Interviewer: The target is an Rrf2 family protein from Lentisphaera, possibly a single domain of it: MRLNLKTDYALRILLHAAKNKEKLITSTEVSERYNITQANVTQIVNALKKKGYLNVKRGRYGGGFTLSDPPEEMRIGNIIKDIEPDLDLVQCFNNERNTCPVIDSCKLAGLMYSGLNAFLEKMNEQTLADII

The starting binder is a nanobody: QVQLVESGGGLVQAGGSLRLSCAASGAIDSLLRMTWFRQAPGKEREFVAAVNLRSGILTYLPSVKGRFTISRDNAKNTVYLQMSSLKPEDTAVYYCGGVEGGYIKDEEDYDYWGQGTQVTVSS

Computed backbone of the complex, before any changes:
């Protein structure tokens, strides 16, 4: 199973913000600390703002961002589910087509989704605050 | 501009239940969070519970956690506070606040407020 690299970066950005919740976090400090391009940091921060995880503030000498909610309430599995664009482990349908053409393939899809849910449930045992 | 209207307050015996409603109207797509605060006579306004409308994160004041539940009905643009096991110290005017961005506890960050609804819990 593979998570998008942007999901890993998003979690690192949120963890950094949780560790530093008393100050405004800049895209530059994140880019330098985690070796992520400035463009990727900006894209991920905007996605996190849209999902309600970050507040983005503009400033004359350095805009930045902060967490929107207490890190004690931010479950890791729920964050992964919100951010990861492709949690579809098996393509059974489609385009309308798509769809599972054989029963063994449907059972495999069911097993794959059960494994994904177990992964997300395990991740949900922890919050951002638990893994600072 | 967002308008918030609370309802559902009243008089209830200790141990009883009430459900408060906060209906939002206007430019509601801009809201990040809707929050219940309360203010007892002579006291400062106190955070009670919030829902982040974008992430779904729920947050509660520790003294009400387990007794109060915040929820929402997106079709009606309404947030509810289900209050159970009510105690006399829960007596207050309950306010609904709305914010487009900012941290959850800081009432000065809230852009919109309702008029409040009285909850009185008798012993």
């Amino acid at each position: 199973m593979r998570l998008n690299l942007k999901t890993d970066y998003a979690l690192r950005i949120l963890l950094h913000a949780a560790k530093n919740k008393e100050k405004l976090i800049t895209s530059t400090e994140v880019s330098e600390r985690y070796n992520i391009t400035q463009a990727n940091v900006t894209q991920i921060v905007n996605a996190l703002k849209k999902k309600g995880y970050l507040n983005v503030k503009r400033g004359r000498y350095g805009g930045g961002f902060t967490l929107s909610d207490p890190p004690e309430e931010m479950r890791i599995g729920n964050i992964i589910k919100d951010i990861e664009p492709d949690l579809d482990l098996v393509q059974c349908f489609n385009n309308e087509r798509n769809t599972c053409p054989v029963i063994d393939s449907c059972k495999l899809a069911g097993l794959m989704y059960s494994g994904l849910n177990a992964f997300l449930e395990k991740m949900n045992e922890q919050t951002l605050a638990d893994i600072i | 501009q967002v308008q918030l209207v609370e309802s559902g307050g009243g008089l209830v015996q200790a141990g009883g239940s009430l459900r408060l409603s906060c209906a939002a109207s206007g430019a509601i797509d801009s809201l990040l969070r809707m929050t219940w605060f309360r203010q007892a006579p002579g006291k400062e306004r106190e955070f009670v519970a919030a829902v982040n409308l974008r992430s779904g994160i729920l947050t509660y004041l520790p003294s009400v956690k387990g007794r109060f539940t915040i929820s929402r009905d997106n079709a009606k643009n309404t947030v509810y506070l289900q209050m159970s096991s009510l105690k006399p110290e829960d007596t207050a005017v309950y306010y609904c606040g709305g914010v487009e961005g900012g941290y959850i506890k800081d009432e000065e960050d809230y852009d919109y407020w309702g008029q409040g609804t009285q909850v009185t819990v008798s012993s």

Where do they meet?

Designer: Mainly at target residues Lys49 to Lys57 and Leu67 to Met74. Numbering is sequential along each chain, with no antibody scheme. The binder's CDR1 and CDR2 loops gather around target Gly52, Tyr53 and Asp69, while CDR3 reaches target Asn55 and Pro70. Every structure and outcome here is computed, with no laboratory measurement behind it.

Interviewer: What does G101N do in CDR3?

Designer: Binder Gly101 only grazes target Asn55. The mutant is predicted to bind better and becomes the baseline. The new asparagine rests against target Asn55 and hydrogen-bonds to the backbone of Val56, probably giving this strand a polar partner that glycine cannot. Nearby, binder Tyr103 gains contact with target Ser68 and Pro70, though binder Asn52 loses its packing against Asp69.

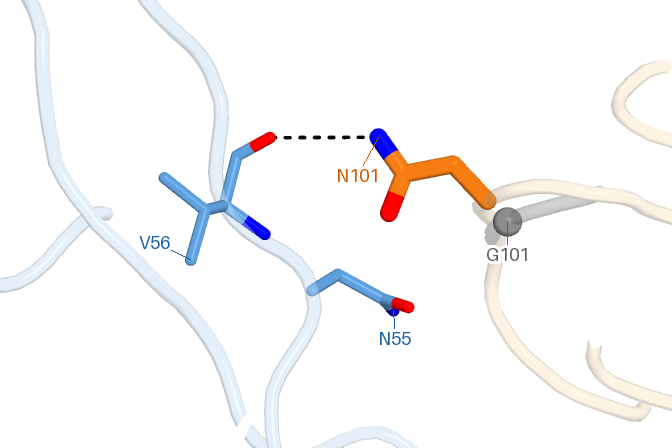
G101N beside target Asn55 and Val56, with the old side chain gray, the new one orange and target residues blue. Only one of the repeated predictions is pictured each time, with dashes for its possible hydrogen bonds; only those that persist from model to model count as bonds in the text.

Interviewer: And R33E, in CDR1?

Designer: Binder Arg33 forms a salt bridge with target Asp69 and a hydrogen bond to the backbone of Ser68. The substitution is predicted to be severely damaging. No reliable binding arrangement emerges, plausibly because glutamate turns attraction to the aspartate into repulsion.

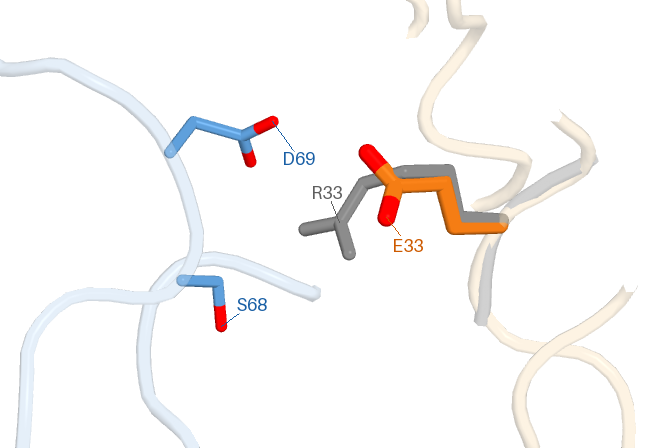
R33E laid onto the earlier pose, with target Ser68 and Asp69.

Interviewer: What about S55R, in CDR2?

Designer: Binder Ser55 lies against target Tyr53 and shares a backbone-to-backbone hydrogen bond with Lys51. This mutant is predicted to bind far worse and cannot be placed with confidence. Arginine may be too long here, or its charge unwelcome near the lysine.

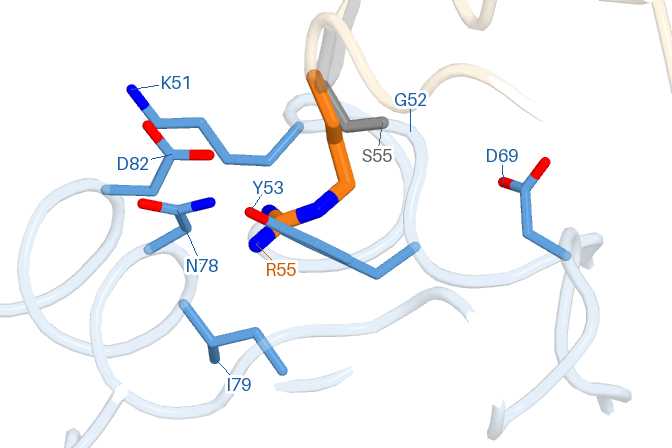
S55R on the earlier pose, near target Lys51, Gly52 and Tyr53.

Interviewer: How does I57R fare?

Designer: Binder Ile57, also in CDR2, nestles among target Tyr53, Asp69, Glu73 and Met74. The modelled interface deteriorates sharply, leaving the pose uncertain. Despite the nearby acids, the spot seems to need hydrophobic packing against the tyrosine and methionine.

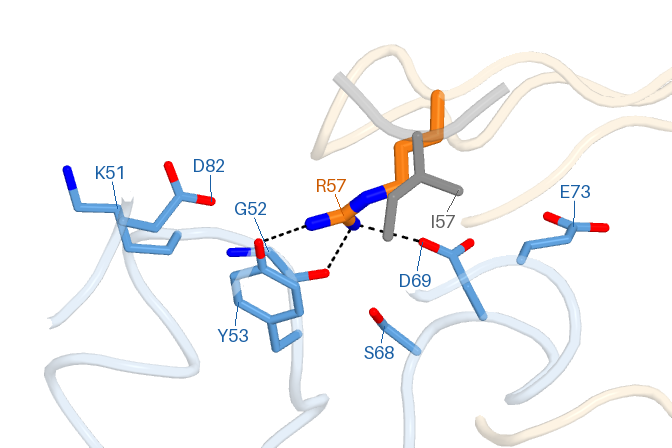
I57R with target Tyr53, Asp69 and Glu73.

Interviewer: Suppose I57V comes together with N101P.

Designer: Binder Ile57 occupies that same patch, and Asn101 contacts target Asn55 and Val56. The pair underperforms badly in silico, with no dependable pose. Valine offers less packing surface and proline restricts the backbone, but either or both could be responsible.

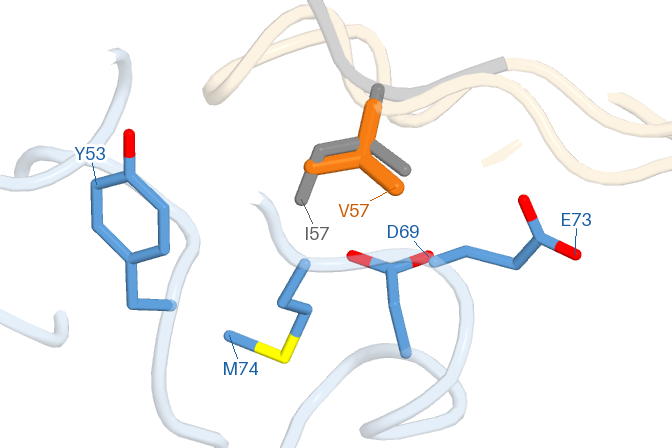
I57V with target Tyr53, Asp69, Glu73 and Met74.

Interviewer: What happens with Y103N?

Designer: Binder Tyr103, in CDR3, lies along target Ser68, Asp69 and Pro70. Replacing it is expected to reduce affinity greatly. The new contacts are unresolved, but asparagine probably cannot cover this loop as a broad aromatic ring does.

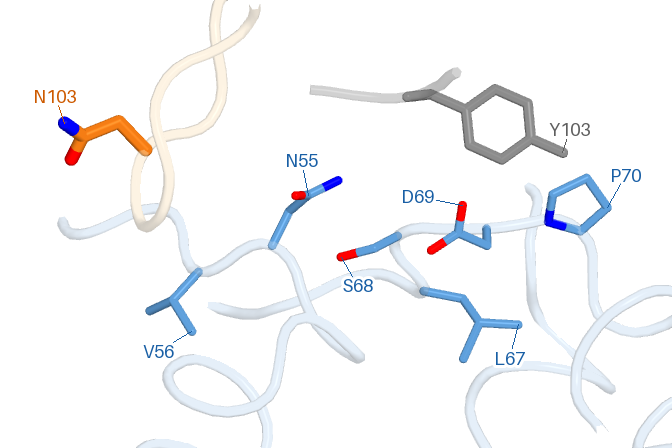
Y103N overlaid on the earlier pose, by target Ser68, Asp69 and Pro70.

Interviewer: And S55P with G102M?

Designer: Both binder residues hydrogen-bond through their backbones, Ser55 to target Lys51 and Gly102, in CDR3, to target Asn55. The mutant is predicted to bind much worse, and its placement is unclear. Proline lacks a backbone amide hydrogen and methionine may crowd the glycine's space, though their effects cannot be separated.

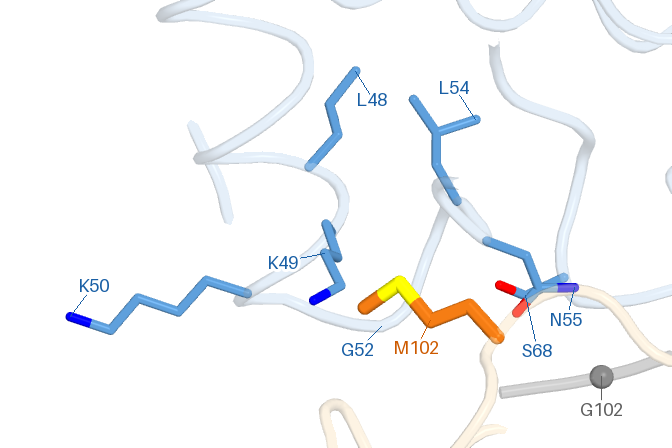
G102M on the earlier pose, near target Lys49, Leu54 and Asn55.

Interviewer: How about S55N with L58I?

Designer: Binder Ser55 touches target Lys51 and Tyr53, while Leu58, in CDR2, just brushes Glu73. The modelled interface improves, and both substitutions join G101N in the baseline. Binder Asn55 hydrogen-bonds to the backbones of target Lys51 and Gly52 and still leans on Tyr53. Binder Ile58 remains peripheral, and Tyr103 loses its packing against target Pro70. The added hydrogen bonding is a plausible cause, but neither substitution appears alone.

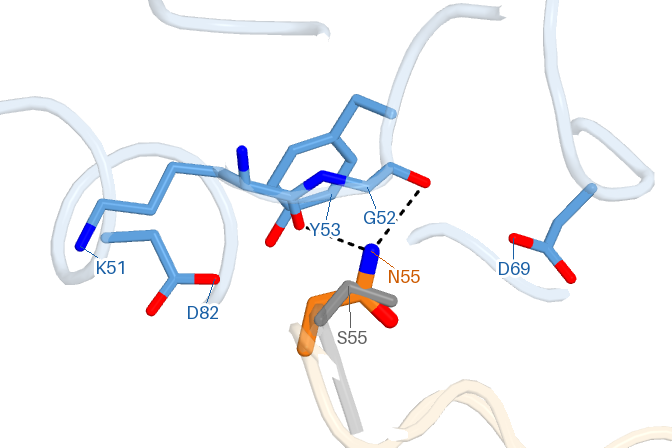
S55N with target Lys51, Gly52 and Tyr53.

Interviewer: What comes of N55F with G102L?

Designer: The binder's Asn55 holds the target loop around Gly52, and its Gly102 bonds to the target's own Asn55. The combination is predicted to be highly damaging and yields no trustworthy pose. Hydrophobic bulk could disrupt the polar contacts at either position.

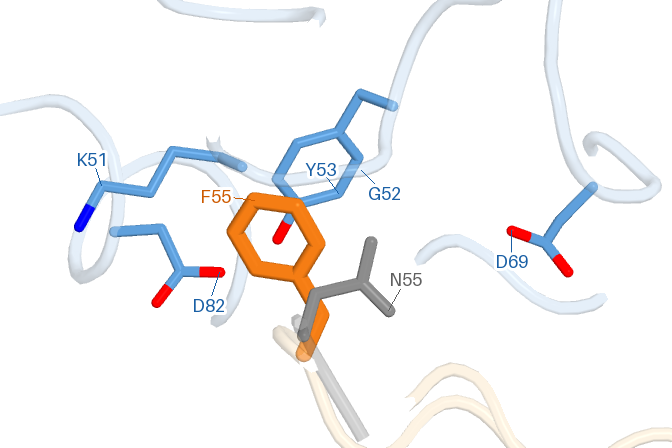
N55F laid onto the earlier pose, with target Lys51, Gly52 and Tyr53.

Interviewer: And N101L?

Designer: Binder Asn101 meets target Asn55 and bonds to the Val56 backbone. Leucine is expected to reduce affinity substantially. It only skims target Lys49 and Lys50. Binder Gly102 loses its bond to target Asn55, and Tyr103 comes off Ser68 and Asp69, while binder Ile104 now touches target Asn55. This suggests that CDR3 shifts when a hydrophobic side chain faces the polar strand.

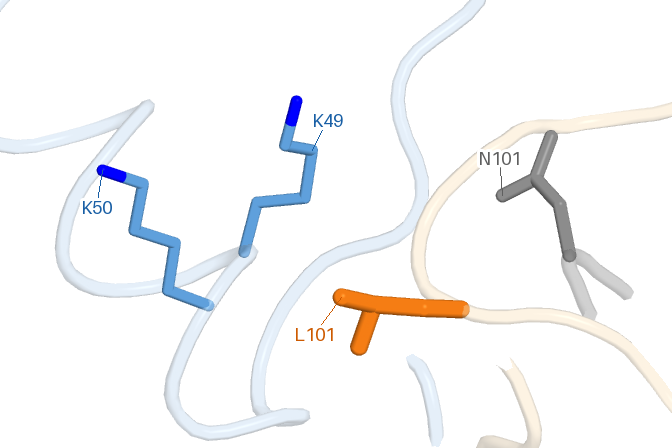
N101L with target Lys49 and Lys50, the old binder laid onto the new pose.

Interviewer: What if G102L is paired with I104L?

Designer: Binder Gly102 bonds to target Asn55, and Ile104, further along CDR3, rests on Pro70. In silico this mutant underperforms by a wide margin, without a credible pose. Every mutant replacing Gly102 so far fares poorly, hinting at a need for smallness or flexibility, but each carries a second substitution.

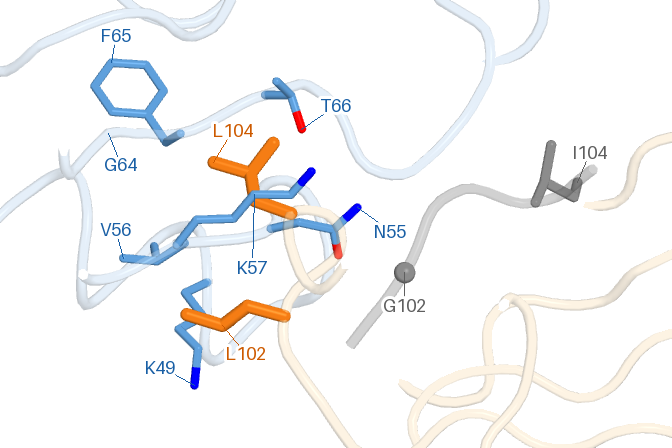
I104L and G102L on the earlier pose, near target Asn55, Val56 and Lys57.

Interviewer: What does N55Y do?

Designer: Binder Asn55 bonds to the target backbone at Lys51 and Gly52, beside Tyr53. With tyrosine, the design is predicted to bind far worse. Its contacts are uncertain, but the ring probably carries its polar group too far out to reproduce those bonds.

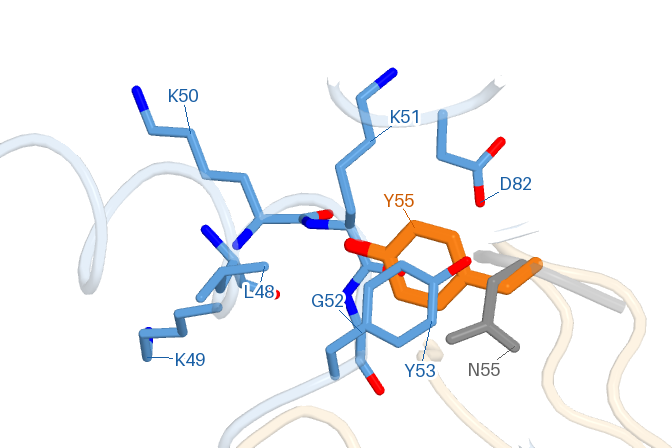
N55Y overlaid on the earlier pose, by target Lys51, Gly52 and Tyr53.

Interviewer: And N55W together with N101M?

Designer: These binder asparagines both bond to target backbone, the first at Lys51 and Gly52, the second at Val56. The modelled interface deteriorates severely, and no clear arrangement remains. Losing either amide might explain it.

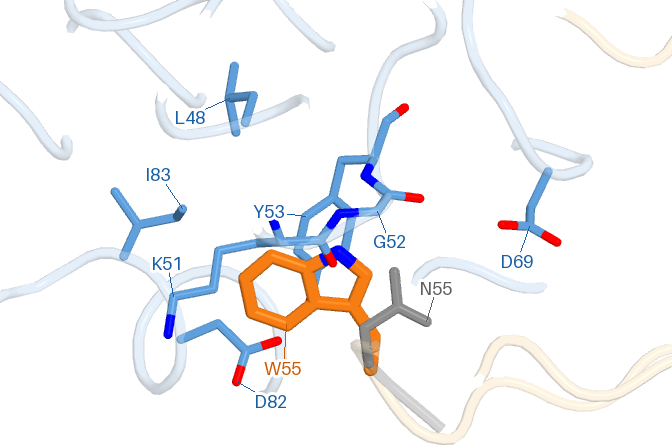
N55W on the earlier pose, with target Lys51, Gly52 and Tyr53.

Interviewer: How does L32K with N55P turn out?

Designer: Binder Leu32, in CDR1, sits against target Gly52, which binder Asn55 also engages. A large drop in affinity is expected, and the pose is unreliable. Lysine brings charge near a lysine-rich target segment and proline removes the side-chain amide, so either could contribute.

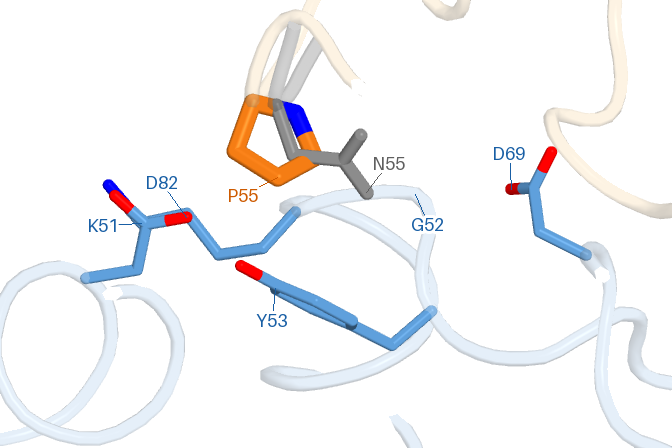
N55P laid onto the earlier pose, near target Lys51, Gly52 and Tyr53.

Interviewer: What about I104P?

Designer: Binder Ile104 contacts target Pro70. The substitution is predicted to be advantageous and enters the baseline. Pro104 lies against both target Asp69 and Pro70, and binder Tyr103 regains Pro70. The compact ring may steady CDR3 against this loop. That apparently outweighs binder Asn101 losing its bond to target Val56 and binder Arg54 nearing the similarly charged target Lys49.

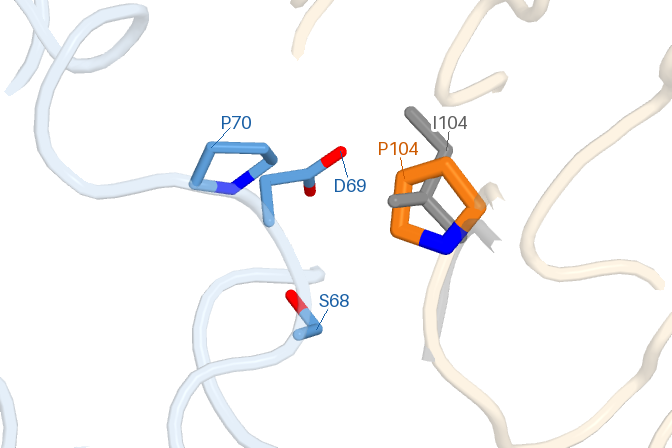
I104P with target Ser68, Asp69 and Pro70.

Interviewer: And N55P by itself?

Designer: Binder Asn55 still bonds to target Lys51 and Gly52 and touches Tyr53. This mutant is predicted to bind much worse, with no convincing placement. Proline alone is therefore enough, probably because it cannot donate hydrogen bonds and constrains the CDR2 backbone.

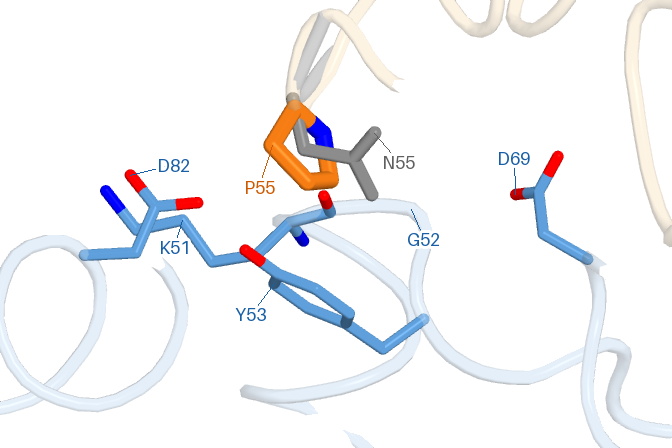
N55P on the earlier pose, beside target Lys51, Gly52 and Tyr53.

Interviewer: Which design comes out best overall?

Designer: The one carrying S55N, L58I, G101N and I104P. It has a confidently modelled interface and is predicted to bind far better than the starting nanobody: QVQLVESGGGLVQAGGSLRLSCAASGAIDSLLRMTWFRQAPGKEREFVAAVNLRNGIITYLPSVKGRFTISRDNAKNTVYLQMSSLKPEDTAVYYCGGVENGYPKDEEDYDYWGQGTQVTVSS

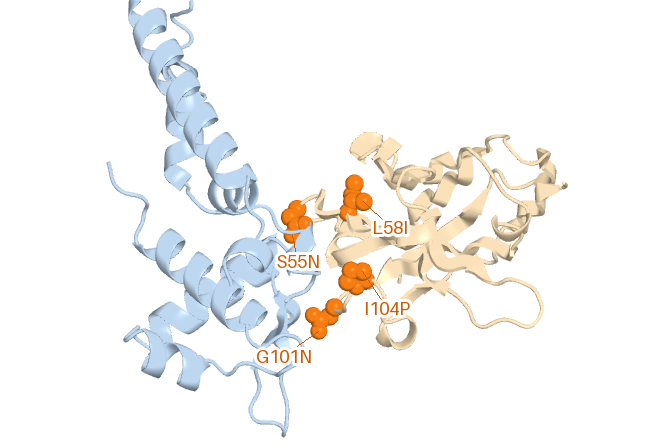
The whole final complex, with the target pale blue, the binder pale orange and side chains that differ from the start as orange spheres.

Interviewer: So what does this target want from a binder?

Designer: The predictions favor hydrogen bonds to its backbone, supported by close packing. In CDR1, they favor a positive Arg33 opposite target Asp69. In CDR2, they favor a small polar residue at 55, with asparagine in the best design, and hydrophobic Ile57 against target Tyr53 and Met74. Binder Leu32, Asn52 and Arg54 surround target Gly52, though no mutant isolates their contributions.

In CDR3, the predictions prefer asparagine at 101 beside target Asn55, even though its bond to Val56 does not persist. Aromatic Tyr103 and compact Pro104 cover the target loop around Asp69 and Pro70. Keeping binder Gly102 looks prudent, on evidence from paired substitutions only.

The binder changes they disfavor are charge reversal at 33, large residues or proline at 55, arginine at 57, leucine at 101 and trading the ring at 103 for a small amide.